A binder to this site on a putative bacterial pterin-4-alpha-carbinolamine dehydratase had to satisfy two kinds of chemistry at once. An exposed strand offered backbone hydrogen bonds, while the helical surface beside it presented aromatic and aliphatic side chains, with acidic groups close by.

Target sequence: MKTLSDQQIRENLQQLDSTWQLEGQFIKRSFRLKDFTAAFSFMTAVALLAEKADHHPNWENSYNRVNIALTTHSAGGLTEKDFYLATKIDAYFRQIS

Starting minibinder, 63 residues: DPALEDYLKNLFITFRVDIVGGKRVMHVSVLDKKTGEIFKKDITTKFLDVDGIIAAYNWYLLR

All structures and outcomes here were computed rather than measured, so every effect on binding is a prediction. Each mutant was made from, and compared with, the best design so far.

## Mutant 1: positions 9 and 12

Lys9→Tyr with Phe12→Asn made no appreciable difference to the calculation, and the starting design was retained. In the binder's first helix, tyrosine lay against target Tyr63 as lysine had. On its first strand, Asn12 gave up phenylalanine's contact with target Ser62 but added a hydrogen bond to target Glu60. Gains and losses may have balanced.

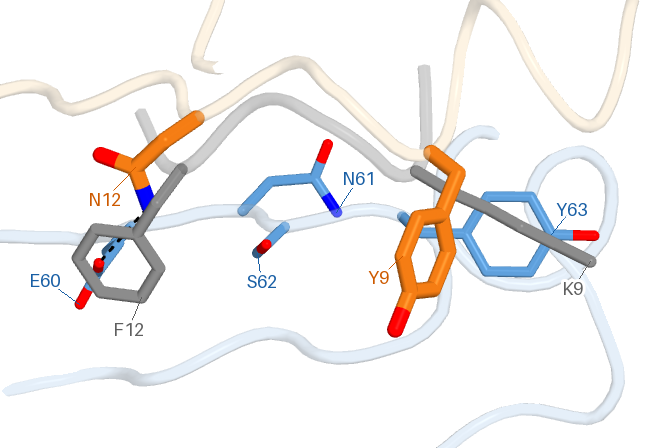
Phe12→Asn and Lys9→Tyr near target Glu60, Ser62 and Tyr63, with old side chains gray, new ones orange and target residues blue. These views use one predicted model apiece and draw its polar contacts as dashes; only those that persist from model to model count as bonds in the text.

## Mutant 2: positions 5 and 49

Glu5→Asp with Asp49→Asn was neither favored nor disfavored, and was set aside. Asp5 preserved the hydrogen bond to target Tyr63. In the binder's second helix, Asn49 removed a negative charge near target Glu51 and made a backbone hydrogen bond to that residue. Aspartate's hydrogen bonds to target His56 and Trp59 were lost, however, perhaps offsetting the relief from repulsion.

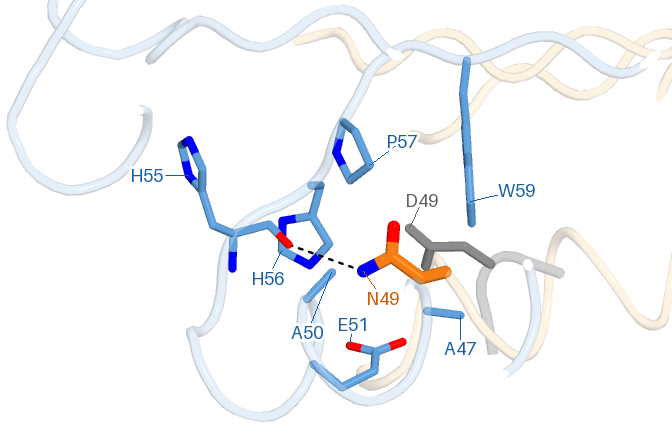
Asp49→Asn among target Ala47, Glu51, His56 and Trp59.

## Mutant 3: positions 13 and 50

Ile13→Glu with Val50→Asn was strongly disfavored by the calculation. The backbone of Ile13 had paired with target Asn61, and Val50 had nestled against target Phe40, Met43, Thr44 and Ala47. Burying polar groups in place of hydrocarbon is often costly, but the mutant could not be placed reliably on the target, leaving its contacts unknown.

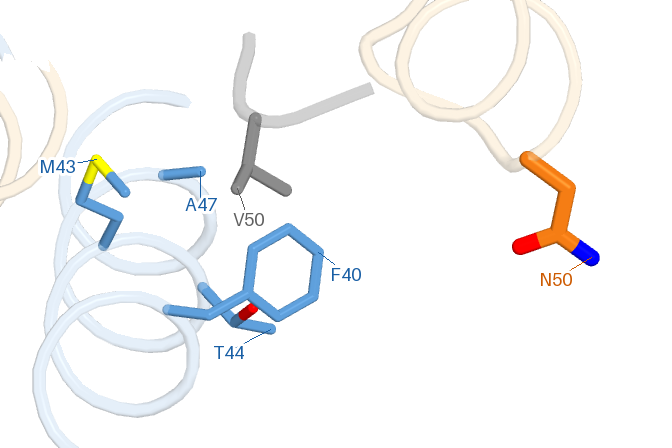
Val50→Asn, overlaid on the earlier design's pose, beside target Phe40, Met43, Thr44 and Ala47.

## Mutant 4: positions 17 and 49

Val17→Pro and Asp49→Ala together were favored, and both were carried forward. Valine had touched only His56 of the target, whereas proline also reached Pro57 and Asn58. Ala49 surrendered aspartate's hydrogen bonds, settled against target Ala47 and, like binder Leu48, formed a backbone hydrogen bond to target Glu51. Removing the like charge probably suited this spot, but asparagine had also done that without net gain, so alanine's small size or the proline may have mattered.

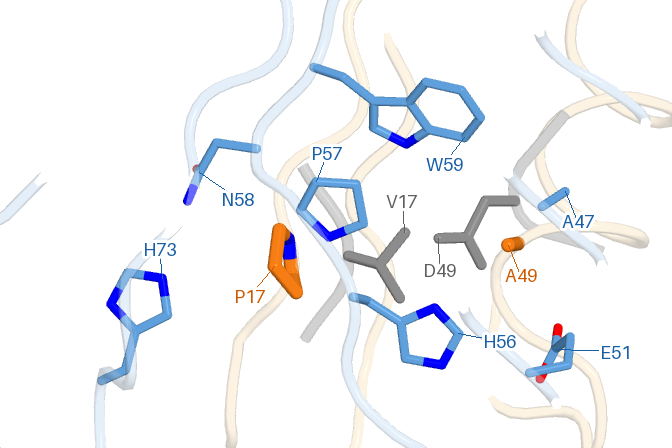
Asp49→Ala and Val17→Pro with target Ala47, Glu51, His56, Pro57 and Asn58.

## Mutant 5: position 50

On its own, Val50→Lys was disfavored. In the best design so far, the Val50 backbone was hydrogen-bonded to target Glu51. Lysine lost that bond and only grazed target Ala47 and Glu51. No salt bridge appeared, suggesting that fit mattered more here than an opposite charge.

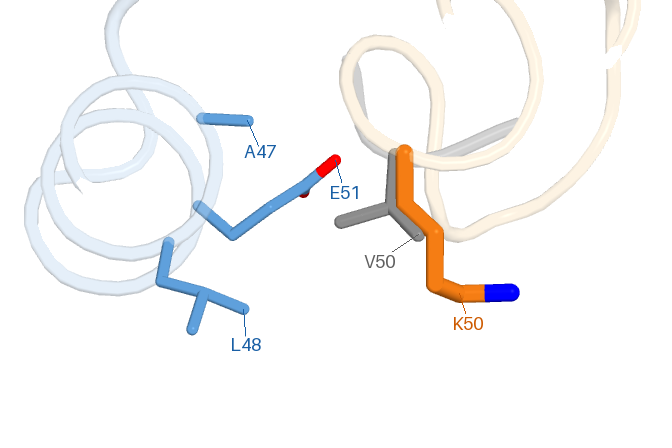
Val50→Lys beside target Ala47, Leu48 and Glu51.

## Mutant 6: positions 16 and 47

Arg16→His with Phe47→Ile gave a mutant that the calculation heavily disfavored. Arginine had engaged the target strand by resting on Asn58, hydrogen-bonding to the Trp59 backbone and forming a salt bridge with Glu60. Histidine, shorter and mostly neutral, merely brushed Asn58. Since Ile47 still met target Glu51, losing arginine was the likelier cause, although neither mutation was tested alone.

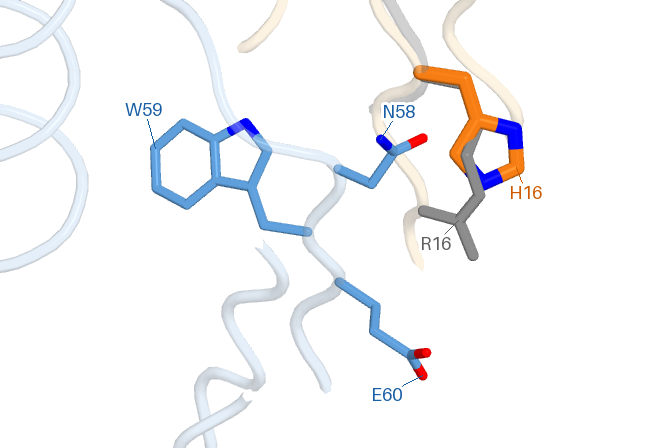
Arg16→His opposite target Asn58, Trp59 and Glu60.

## Mutant 7: positions 33 and 61

The pair Lys33→Arg and Leu61→Phe was favored and joined the best design so far. From a binder loop, Arg33 hydrogen-bonded to target Ser62, which lysine had scarcely reached. Phe61 made glancing contact with target Phe36, where leucine had no consistent partner, and binder Val50 gained packing against target Ala47 and Glu51. Either mutation could have supplied the benefit.

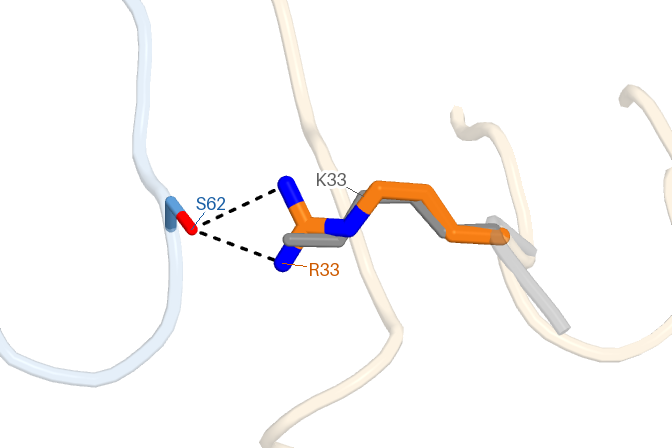
Lys33→Arg next to target Ser62.

## Mutant 8: positions 49 and 57

Ala49→Leu with Tyr57→Phe was disfavored by a wide margin. Leucine reached target Pro57 and Trp59, but binder positions 49 and 50 lost their backbone hydrogen bonds to target Glu51. Lacking a hydroxyl, Phe57 gave up the hydrogen bond to target Asn61, and it also left target Met43. The added hydrophobic contact apparently did not repay these losses.

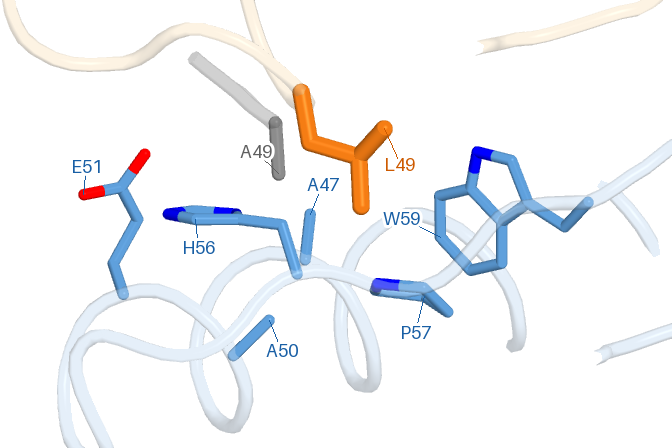
Ala49→Leu among target Ala47, Glu51, Pro57 and Trp59.

## Mutant 9: positions 49 and 53

Combining Ala49→Leu with Ile53→Leu was also strongly disfavored. Leu49 kept its backbone bond to target Glu51 this time. Leu53 held target Met43 and Trp59 but lost Phe40, while binder Tyr57 parted from target Phe36 and Asn61. The altered side-chain shapes may have changed how the second helix was seated.

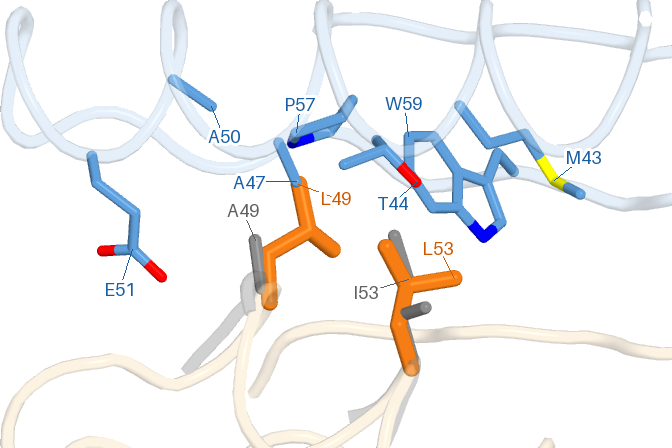
Ala49→Leu and Ile53→Leu with target Met43, Ala47, Pro57 and Trp59.

## Mutant 10: positions 15 and 50

For Phe15→Met with Val50→Asn, the calculation was sharply unfavorable. Methionine maintained backbone pairing and packing with target Trp59 but lacked the ring's contact with target Met43. Asn50 only skimmed target Thr44 and Ala47, and positions 49 and 50 both lost their backbone bonds to target Glu51. As with lysine, a polar residue seemed a poor substitute for Val50.

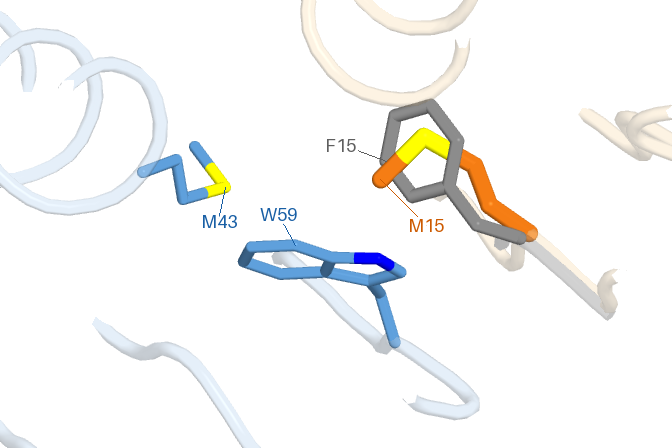
Phe15→Met beside target Met43 and Trp59.

## Mutant 11: positions 9 and 15

Lys9→Leu with Phe15→Met was disfavored. Leu9 still leaned on target Tyr63, whereas Met15 again missed target Met43, and binder Val50 lost packing against target Ala47 and Glu51. A flexible chain may have filled the space less well than a ring. The penalty was smaller than in mutant 10, consistent with Asn50 having added harm there.

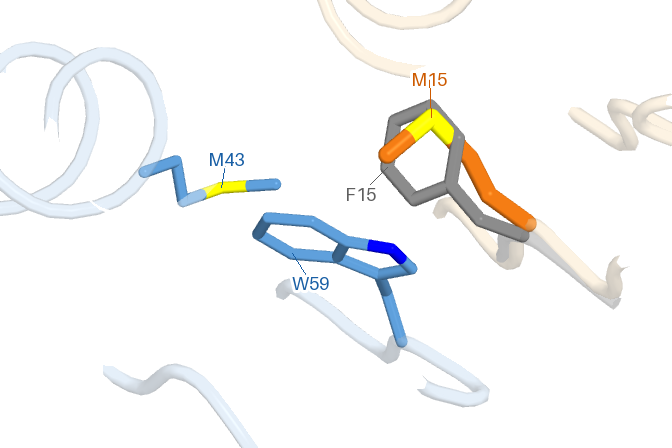
Phe15→Met in this mutant, with target Met43 and Trp59.

## Mutant 12: position 13

The single mutation Ile13→Val was favored by the calculation and carried forward. Both residues made the same backbone hydrogen bond with target Asn61, so the contacts did not explain the gain. Valine retains the β-branching that suits a strand, and its smaller size may have been easier to accommodate.

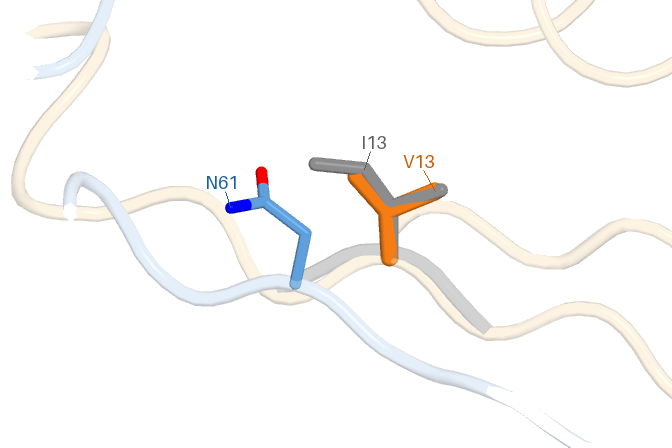
Ile13→Val opposite target Asn61.

## Mutant 13: positions 13 and 47

Val13→Ile with Phe47→Asn proved heavily disfavored. Pairing with target Asn61 persisted, but Asn47 hardly met target Glu51, against which the phenyl ring had rested. Restoring isoleucine undid the preceding gain, and the loss of a nonpolar loop contact plausibly deepened the penalty.

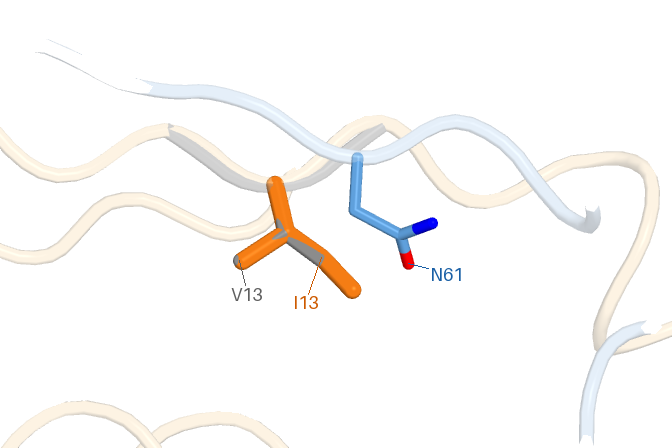
Val13→Ile opposite target Asn61.

## Mutant 14: positions 48 and 57

When Leu48→His was paired with Tyr57→Phe, the calculation strongly disfavored the result. His48 kept the backbone bond to target Glu51 but lost leucine's contact with target His56. Phe57 retained only Phe40 of the target, losing Phe36, Met43 and the hydrogen bond to Asn61. Both ends of the helix's binding face thus lost contacts, and the cost could not be apportioned.

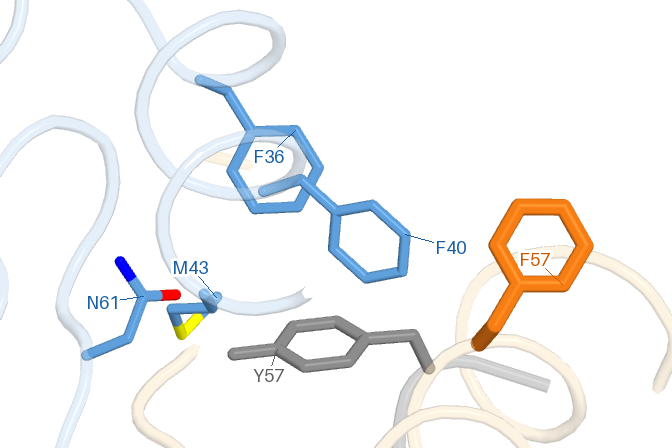
Tyr57→Phe among target Phe36, Phe40, Met43 and Asn61.

## Mutant 15: positions 13 and 57

Val13→Ile with Tyr57→Phe was disfavored. Position 13 kept its backbone pairing, while Phe57 again touched only target Phe40. The hydroxyl may have held the ring in place, but the return to isoleucine could itself have accounted for the outcome.

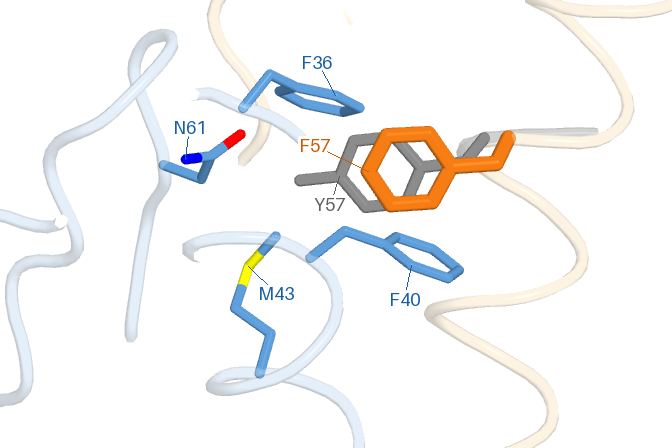
Tyr57→Phe in this mutant, with target Phe36, Phe40, Met43 and Asn61.

## Mutant 16: positions 17 and 24

Introducing Pro17→His and Arg24→His left the design disfavored. His17 reached target His73 and made backbone hydrogen bonds to it and to target Asn58, but lost proline's packing against Pro57 and Asn58. On the binder's second strand, His24 forfeited arginine's salt bridge to target Asp54. The new bonds apparently fell short of replacing what was removed.

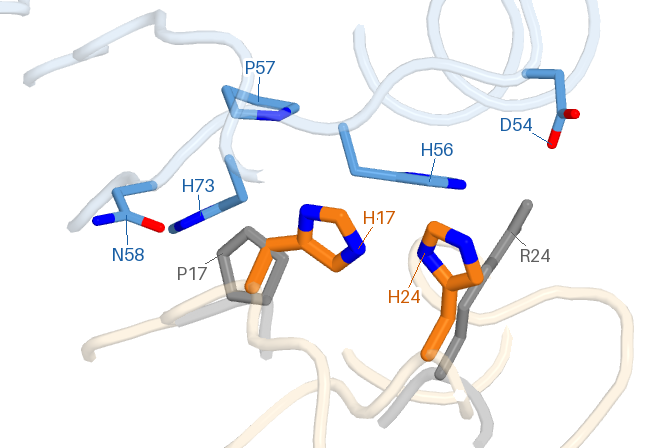
Pro17→His and Arg24→His near target Asp54, His56, Pro57, Asn58 and His73.

## Mutant 17: position 49

Ala49→Leu alone was strongly disfavored by the calculation. Leucine kept alanine's contacts with target Ala47 and Glu51 and added target His56, Pro57 and Trp59, so no lost contact explained the result. Crowding was a plausible cause. This mutation could have accounted for much of the penalty in mutants 8 and 9.

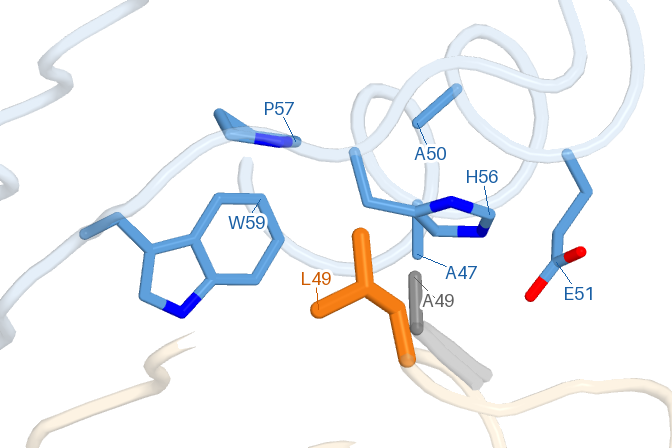
Ala49→Leu surrounded by target Ala47, Glu51, His56, Pro57 and Trp59.

## The resulting design

Mutant 12 ranked best overall and was strongly favored over the starting design. It carried Ile13→Val, Val17→Pro, Lys33→Arg, Asp49→Ala and Leu61→Phe, and its interface was predicted with confidence.

Final sequence: DPALEDYLKNLFVTFRPDIVGGKRVMHVSVLDRKTGEIFKKDITTKFLAVDGIIAAYNWYFLR

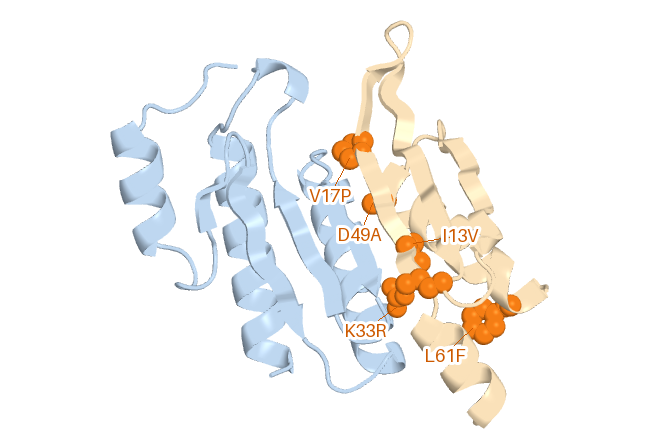
The final complex, with the target pale blue, the binder pale orange and side chains that differ from the start shown as orange spheres.

## What the site asked of a binder

The predictions favored a binder strand paired through positions 13 and 15 with the backbone of target Asn61 and Trp59, with valine preferred to isoleucine at 13. They also favored a helix whose backbone at positions 48 to 50 hydrogen-bonded to target Glu51. Single mutations supported small alanine over leucine at 49 and compact, nonpolar valine over lysine at 50.

The other preferences came from paired mutations and were less certain. The favored designs had Phe15 against target Trp59, Pro17 against target His56 to Asn58, and nonpolar Phe47 and Leu48 beside target Glu51 and His56. Binder Ile53 and Tyr57 covered the hydrophobic patch around target Phe40 and Met43, with the tyrosine also bonding to target Asn61. Arginines at 16, 24 and 33 reached target Glu60, Asp54 and Ser62, respectively.

The predictions argued against bulk at 49, polar side chains at 50 and, more tentatively, an acid at 13 or near target Glu51, or histidine in place of the salt-bridging arginines. Extra contacts alone did not ensure better predicted binding.